Side-chain replacements in a minibinder against an SGNH hydrolase-type esterase

The binder covers a surface made mostly of loops, with a few helical residues, where exposed aromatic and other nonpolar side chains lie among polar and acidic ones. This surface belongs to an SGNH hydrolase-type esterase domain-containing protein from the Microgenomates group, and the sequence used may be a single domain of it.

Target sequence: MAQILIFGASIAWGAWDTQGGWAQRLKQYVDENNIKHLGSFDFNWTYPLGIPGDSSTTLLERVEQEMDARCDEGVETVVLFEVGTNDSLMSLKDGTNATPLNVFKKNLEELILAARKYQARIVFVGLPPVDEDKMNPTPHMQGFAYTNESLKEYNNSIKQLCDEQNLNFVEVYEAFLKANFKNLLADGLHPNSRGHQKIFELAKSCLLENKLINSKE

Starting binder sequence: MRELSRDEQRDQGLADLRRLAREGTPRSLRDALFVAQALVFVFGADVAERFSEPFDEFADAYAAA

Here is the predicted structure of the unmutated complex.
Amino acid sequence: MAQILIFGASIAWGAWDTQGGWAQRLKQYVDENNIKHLGSFDFNWTYPLGIPGDSSTTLLERVEQEMDARCDEGVETVVLFEVGTNDSLMSLKDGTNATPLNVFKKNLEELILAARKYQARIVFVGLPPVDEDKMNPTPHMQGFAYTNESLKEYNNSIKQLCDEQNLNFVEVYEAFLKANFKNLLADGLHPNSRGHQKIFELAKSCLLENKLINSKE
Amino acid sequence: MRELSRDEQRDQGLADLRRLAREGTPRSLRDALFVAQALVFVFGADVAERFSEPFDEFADAYAAA
Repeated sequence: MAQILIFGASIAWGAWDTQGGWAQRLKQYVDENNIKHLGSFDFNWTYPLGIPGDSSTTLLERVEQEMDARCDEGVETVVLFEVGTNDSLMSLKDGTNATPLNVFKKNLEELILAARKYQARIVFVGLPPVDEDKMNPTPHMQGFAYTNESLKEYNNSIKQLCDEQNLNFVEVYEAFLKANFKNLLADGLHPNSRGHQKIFELAKSCLLENKLINSKE
Repeated sequence: MRELSRDEQRDQGLADLRRLAREGTPRSLRDALFVAQALVFVFGADVAERFSEPFDEFADAYAAA
């Protein structure tokens, strides 16, 4: 029995998947397995907790409260974090990112500490690339851009932290590059339904391979 | 209650964006970013031409926060 909490921003929230997003697809997968095994009383709770527009800073402000509301003692806790795209947003005026990389790394370390208070097994989900033809500059915020140089740097910092702390990492960035990623994006930033399906499959495979979710035939 | 026209829906979204940007809290700036993203997704990139001076100030504040 596990409680699976999925934190993130607009992508974890599900923009722009017509089927609710990769986290909702994961919840559906887990719910279907629960229904198959109703007589066992071995249920897994899945909580999609994305808030559109979150950065690592705004996520950190809410993570403990949201875990405290949902985490039961004696239930195994699994936490997925998908954050960093908004942190990477770059000012074209001076080339600075919305969350400086050193602050982003510190915020990720604080997220890990917060999750460890609940004995959580932790997974980070990596960042997809953007279509820079549409996002450099971005129409979302005048004078700003999303760049693959910044996204790769922020994604690599997540991956490096996971390696250093022996945490699970779902490699999304490279998987999207290999799959002709512009066709996986709805608006050049947010994945479309096919892009969300791909993130879901990568996340599900990671959880199953590491025995973080139940799988029964 | 009547159905809003596409122009009325856009204008409501722009009003929401200005309100959230003016409030200036970390949560309202988070929400303002997503409202801007949603406006562009629904109405196309040209809608960004209507993002007003209060949103420009929000952009600097969001980057600084």

The 65-residue binder meets the target mainly through its second helix, with further contacts from the third and fourth. Each step alters the working design, meaning the most favorably predicted binder up to that point, and is compared with it. All structures and effects on binding described here are computed rather than measured.

Step 1. The first replacement is phenylalanine 43 to histidine, in binder helix 2, where Phe43 has no steady contact with the target. Judged against the starting design, the variant's predicted hold on the target is far firmer, and it becomes the working design. His43 makes no steady contact either, while the binder's Ala38, Ala48 and Ala63 draw away from target Trp16, Pro139 and Phe144, respectively. The contacts do not explain the gain.

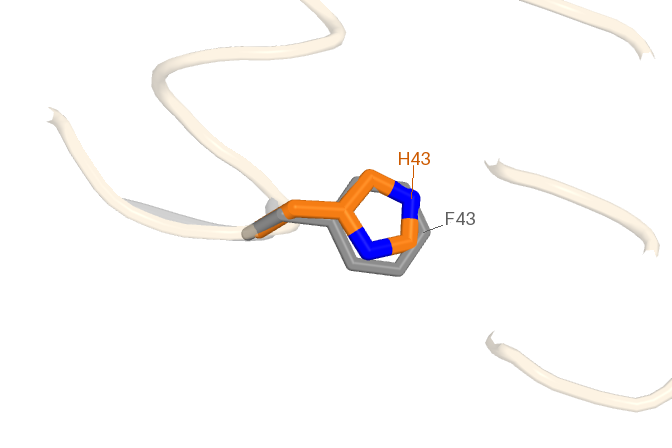
Phenylalanine 43 to histidine, with the old side chain gray and the new one orange; target residues, blue in the close-ups, are too distant to be drawn here. In every panel, a dashed line is a polar contact in that particular model; the description keeps to bonds found in a majority of the models.

Step 2. Alanine 38 to arginine, in helix 2, is combined with tyrosine 62 to tryptophan, in helix 4. Ala38 only grazes target Trp16, and Tyr62 rests on target Leu89 and Met141. The model indicates that the pair strengthens the interface, and both are carried forward. Arg38 now lies against Trp16, while Trp62 keeps the tyrosine's partners and adds target Phe144. Arginine suits an aromatic face and the larger ring can cover more nonpolar surface, so either or both may account for the gain.

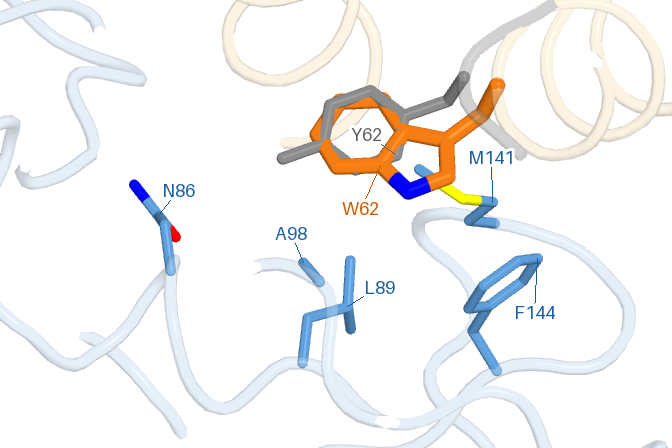
Tyrosine 62 to tryptophan, with target Asn86, Leu89, Ala98, Met141 and Phe144.

Step 3. Phenylalanine 34 to glutamine and alanine 36 to serine are both in helix 2. Phe34 nestles among target Ser10, Trp13, Trp16 and Pro52, and Ala36 touches target His140. This variant's computed binding is much weaker than that of the working design, and it is set aside. Gln34 retains only Pro52, hydrogen bonding to its backbone, and Ser36 bonds to the backbone of His140. The binder shifts, gaining contacts with target Thr57, Met141 and Gln142, but its Gln37 loses target Tyr146 and His190 and its Arg38 loses Trp16. Removing a ring from between the tryptophans is a plausible cause, although this step does not separate the replacements.

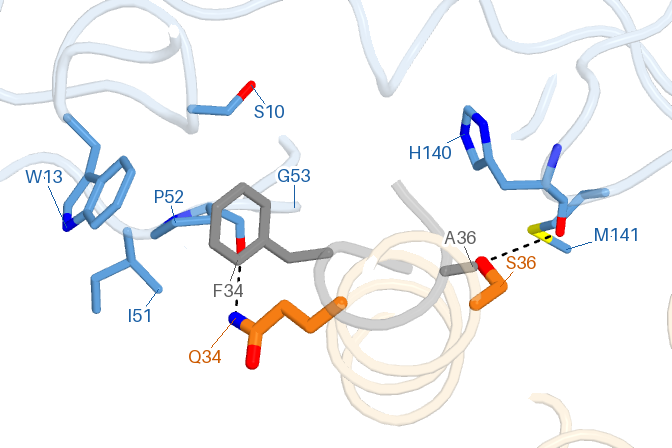
Phenylalanine 34 to glutamine and alanine 36 to serine, with target Ser10, Trp13, Pro52 and His140 among the residues drawn.

Step 4. Phenylalanine 41 to glycine, in helix 2, accompanies phenylalanine 55 to leucine, in helix 4. Phe41 sits against target Trp16 and Asp187, and Phe55 at this stage touches target His140. The pair is predicted to make a far looser binder, and neither is kept. The variant cannot be placed on the target with confidence. Glycine removes the side chain altogether and tends to destabilize helices, which may matter, but the leucine could also contribute.

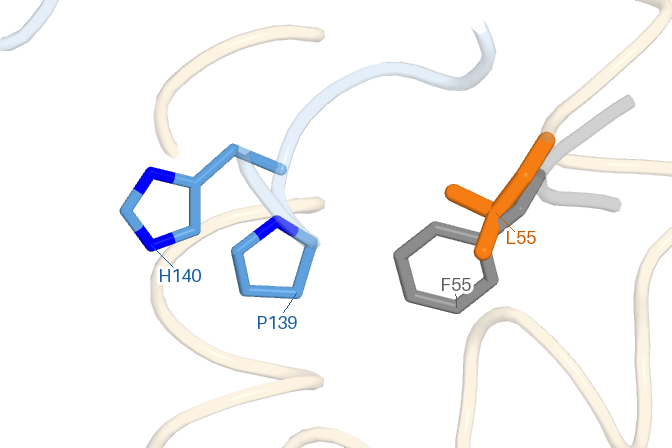
Phenylalanine 55 to leucine, with target Pro139 and His140.

Step 5. Leucine 33 to serine changes a helix 2 residue that leans on target Asn86. Against the working design, the variant's modelled hold is much looser, so leucine stays. No reliable bound arrangement emerges. Although its partner is polar, the leucine probably fills space that a short hydroxyl side chain cannot.

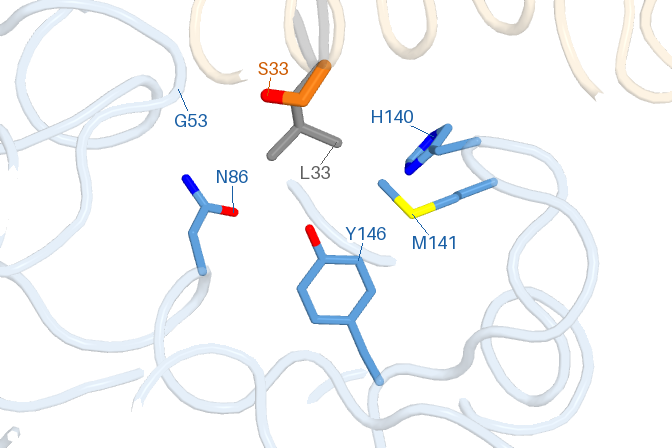
Leucine 33 to serine, with the variant laid onto the earlier pose near target Gly53, Asn86, His140, Met141 and Tyr146.

Step 6. Leucine 33 to methionine is paired with phenylalanine 34 to histidine. These neighbors in helix 2 contact target Asn86 and the target's Ser10, Trp13, Trp16 and Pro52 patch, respectively. According to the model, the pair greatly weakens the interface, and it is dropped. The binder's position becomes uncertain. Methionine lacks leucine's branched shape and histidine is smaller and more polar than phenylalanine, so either could spoil the fit.

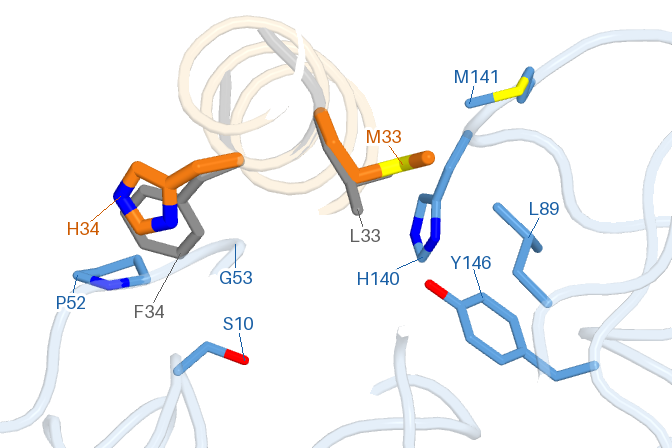
Leucine 33 to methionine and phenylalanine 34 to histidine, laid onto the earlier pose, with target residues including Ser10, Pro52, Gly53 and Met141.

Step 7. Tryptophan 62 to serine alters the helix 4 residue that covers target Leu89, Met141 and Phe144. Predicted binding is far weaker than that of the working design, which keeps its tryptophan. Ser62 reaches only target Ala98. Contacts form elsewhere with target Thr58, Pro139 and Met141, but the binder's Gln37 loses its hydrogen bond to Tyr146, Arg38 leaves Trp16 and Phe41 leaves Asp187. A large ring here, whether tyrosine or tryptophan, appears to cover the nonpolar patch and help seat helix 2.

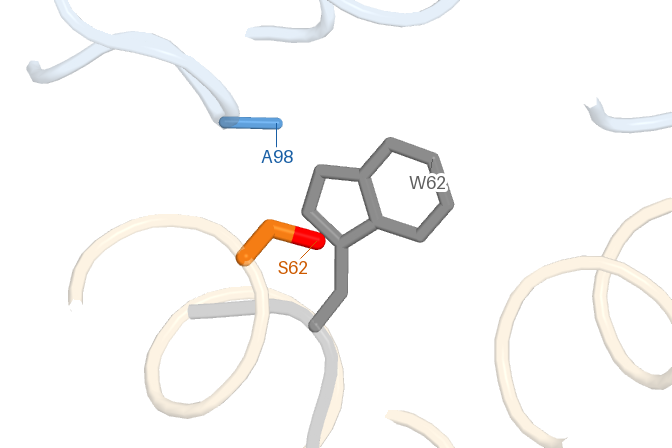
Tryptophan 62 to serine, with the old binder laid onto the new pose beside target Ala98.

Step 8. Valine 40 to leucine and phenylalanine 41 to methionine fall together in helix 2. Val40 fits against target Pro139 and His140, and Phe41 against target Trp16 and Asp187. The pair is expected to make a much looser binder and is not adopted. The prediction settles on no dependable placement. The longer leucine may crowd the target loop, or the flexible methionine may substitute poorly for a flat ring; the two effects cannot be told apart.

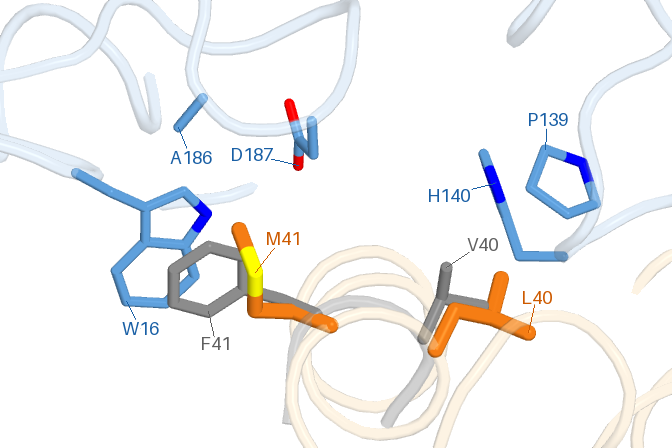
Valine 40 to leucine and phenylalanine 41 to methionine, with target Trp16, Pro139, His140, Ala186 and Asp187.

Step 9. Arginine 38 to glutamate reverses the charge of the helix 2 residue lying on target Trp16. Relative to the working design, the computed hold is far looser, and arginine remains. Glu38 finds no lasting partner on the target. Since the earlier alanine was tolerated with little contact, the negative charge is probably part of the cost: a carboxylate is poorly suited to the electron-rich face of tryptophan.

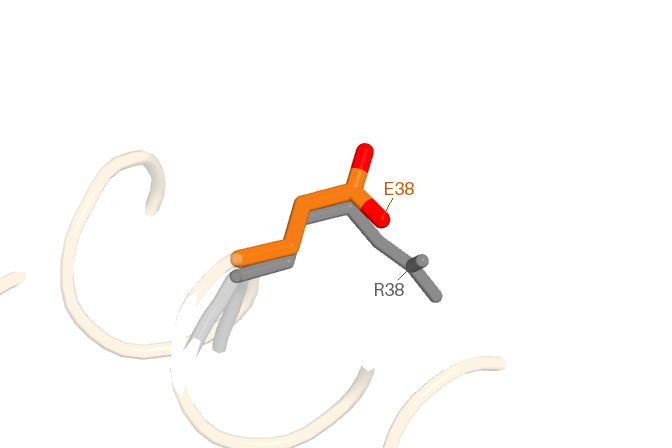
Arginine 38 to glutamate, with the old binder laid onto the new pose and no target residue near enough to be drawn.

Step 10. Glutamine 37 to leucine changes a helix 2 residue that contacts target His140 and His190 and hydrogen bonds to target Tyr146. The model has this replacement weakening the interface greatly, and it is discarded. The binder adopts a different pose, with Leu37 against target Asn86, Leu89 and Met141. Leucine cannot form side-chain hydrogen bonds, which suggests that the polar amide helps locate the helix beside the histidines.

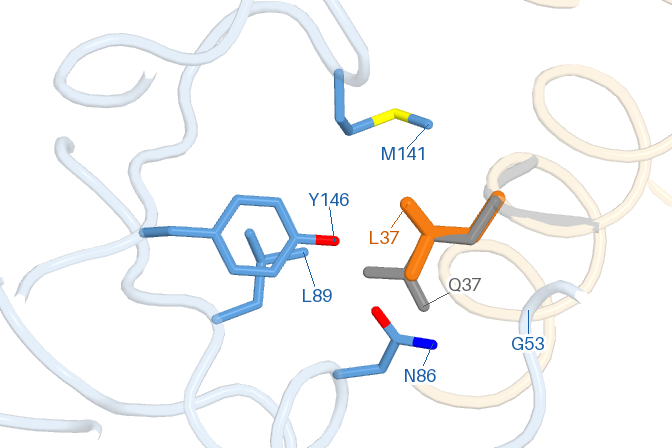
Glutamine 37 to leucine, with the old binder laid onto the new pose near target Gly53, Asn86, Leu89, Met141 and Tyr146.

Step 11. Phenylalanine 34 to valine, in helix 2, comes with phenylalanine 58 to asparagine, in helix 4. Phe34 occupies the target's Ser10, Trp13, Trp16 and Pro52 patch, and Phe58 rests on target Met141. The variant's modelled binding is much weaker than that of the working design, which is unchanged. No trustworthy complex is obtained. Both replacements remove a ring from a largely nonpolar contact, and either could be responsible.

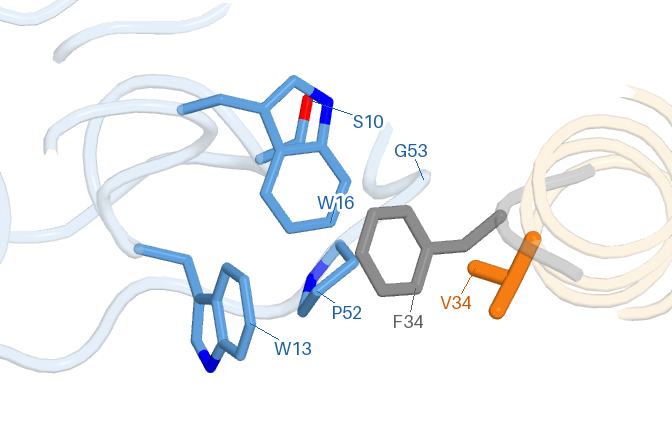
Phenylalanine 34 to valine, with target Ser10, Trp13, Trp16, Pro52 and Gly53.

Step 12. Proline 26 to arginine is combined with alanine 36 to serine, both in helix 2. Pro26 just brushes target Thr58, and Ala36 touches target His140. The pair is predicted to make a tighter binder, and both enter the working design. Arg26 lies along target Thr57 and Thr58 and forms a salt bridge with target Glu61. Ser36 adds a hydrogen bond to the His140 backbone, and the binder's Arg30 also reaches Thr58. Either new polar interaction may help, as neither is tested alone. The serine's presence here points to Gln34 as the likelier liability in step 3.

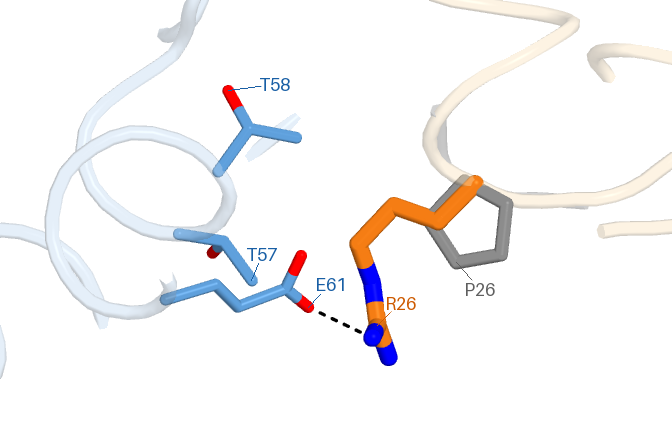
Proline 26 to arginine, with target Thr57, Thr58 and Glu61.

Step 13. Arginine 38 to lysine and phenylalanine 41 to leucine alter two helix 2 residues that share target Trp16, with Phe41 also touching target Asp187. Judged against the working design, the predicted hold is far looser, and neither is retained. Lys38 hardly reaches Trp16, while Leu41 keeps Trp16 but loses Asp187. The binder's Arg30 and Phe34 lose target Thr58 and Ser10, respectively, and its Trp62 gains target Ala98. Both new side chains lack the flat groups of the originals, which may reduce coverage of the tryptophan.

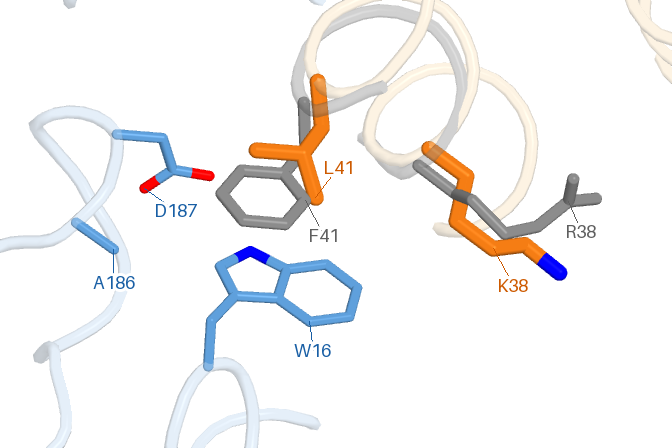
Arginine 38 to lysine and phenylalanine 41 to leucine, with target Trp16, Ala186 and Asp187.

Step 14. Phenylalanine 41 to leucine is made alone, at the helix 2 position spanning target Trp16 and Asp187. The model finds that it greatly weakens the interface, so phenylalanine stays. Leu41 again touches only Trp16. This replacement could by itself account for step 13, leaving the lysine's effect unknown. Together with the glycine and methionine variants, it suggests that the site needs the ring's shape and reach as well as its nonpolar character.

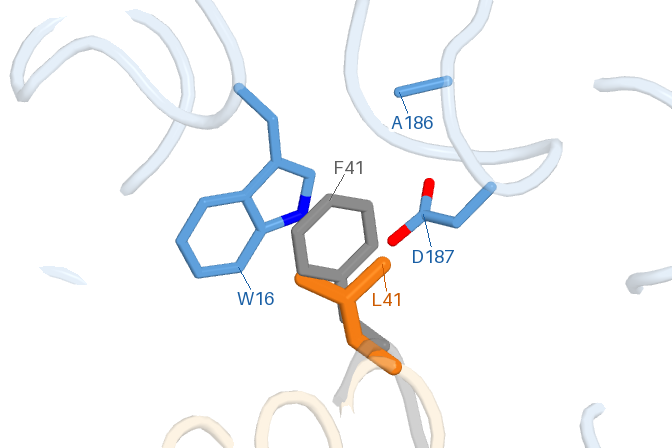
Phenylalanine 41 to leucine, with target Trp16, Ala186 and Asp187.

Step 15. Phenylalanine 34 to proline is joined by glutamine 37 to histidine, about one turn along helix 2. Phe34 contacts target Ser10, Trp13, Trp16 and Pro52, and Gln37 contacts target His140 and His190. Computed binding is far weaker than that of the working design, and the pair is rejected. The binder's location on the target is left unresolved. Proline removes the aromatic ring and may distort the helix, while histidine may fit poorly in place of a flexible amide; their shares are unknown.

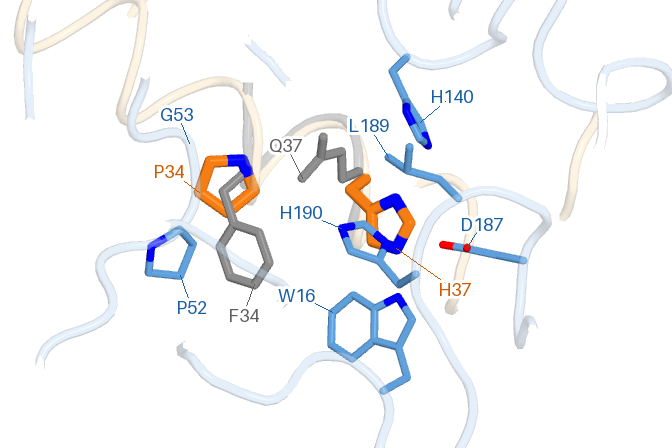
Phenylalanine 34 to proline and glutamine 37 to histidine, laid onto the earlier pose, with target residues including Trp16, Pro52, His140 and His190.

Step 16. Leucine 33 to valine shortens the helix 2 side chain that meets target Asn86. The replacement is expected to make a looser binder and is not carried forward. Val33 touches target Gly53 instead of Asn86. The predicted loss is smaller than with serine, consistent with nonpolar bulk helping here and leucine's length providing the better fit.

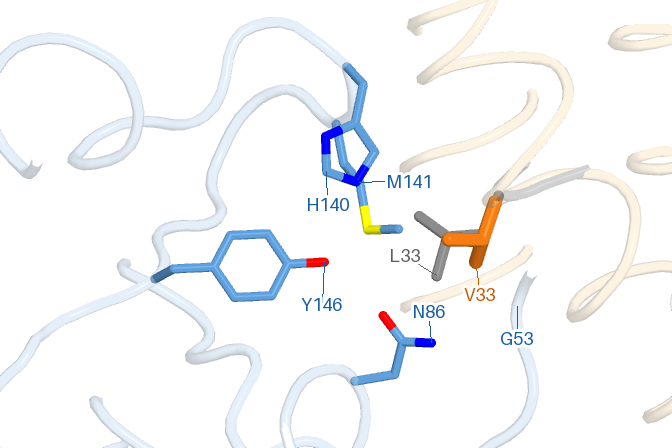
Leucine 33 to valine, with target Gly53, Asn86, His140, Met141 and Tyr146.

The best design overall is the one from step 12, which carries Arg26, Ser36, Arg38, His43 and Trp62. Its predicted binding is far stronger than that of the starting design, and its interface is modelled with confidence.

Final binder sequence: MRELSRDEQRDQGLADLRRLAREGTRRSLRDALFVSQRLVFVHGADVAERFSEPFDEFADAWAAA

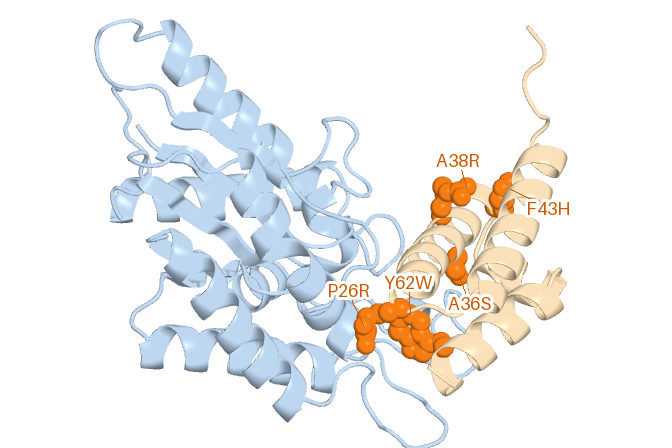
The final complex, with the target pale blue, the binder pale orange and the side chains that differ from the start as orange spheres.

The predictions favor a binder whose second helix surrounds target Trp16 with phenylalanines at 34 and 41 and an arginine at 38. Phe34 also covers target Ser10, Trp13 and Pro52, and every variant lacking it fares much worse, though each carries a second replacement. Along the same helix, the predictions favor leucine at 33 against target Asn86 and glutamine at 37 against target His140 and His190, although the glutamine's earlier bond to Tyr146 is absent from the final model. On helix 4, they favor a large aromatic residue at 62 over target Leu89, Met141 and Phe144.

Support is less direct for the binder's Arg26, which pairs with target Glu61, and Ser36, which bonds to the His140 backbone, because they enter together. Binder Val40 on target Pro139 and His140, and binder Phe58 on target Met141, are changed only in pairs, and the salt bridge from binder Arg30 to target Asp54 is never tested. Histidine is preferred to phenylalanine at binder position 43 for reasons the contacts do not reveal. The changes to avoid, by these predictions, are loss of the rings at 34, 41 and 62, shorter side chains at 33, a nonpolar residue such as leucine at 37 and a negative charge at 38.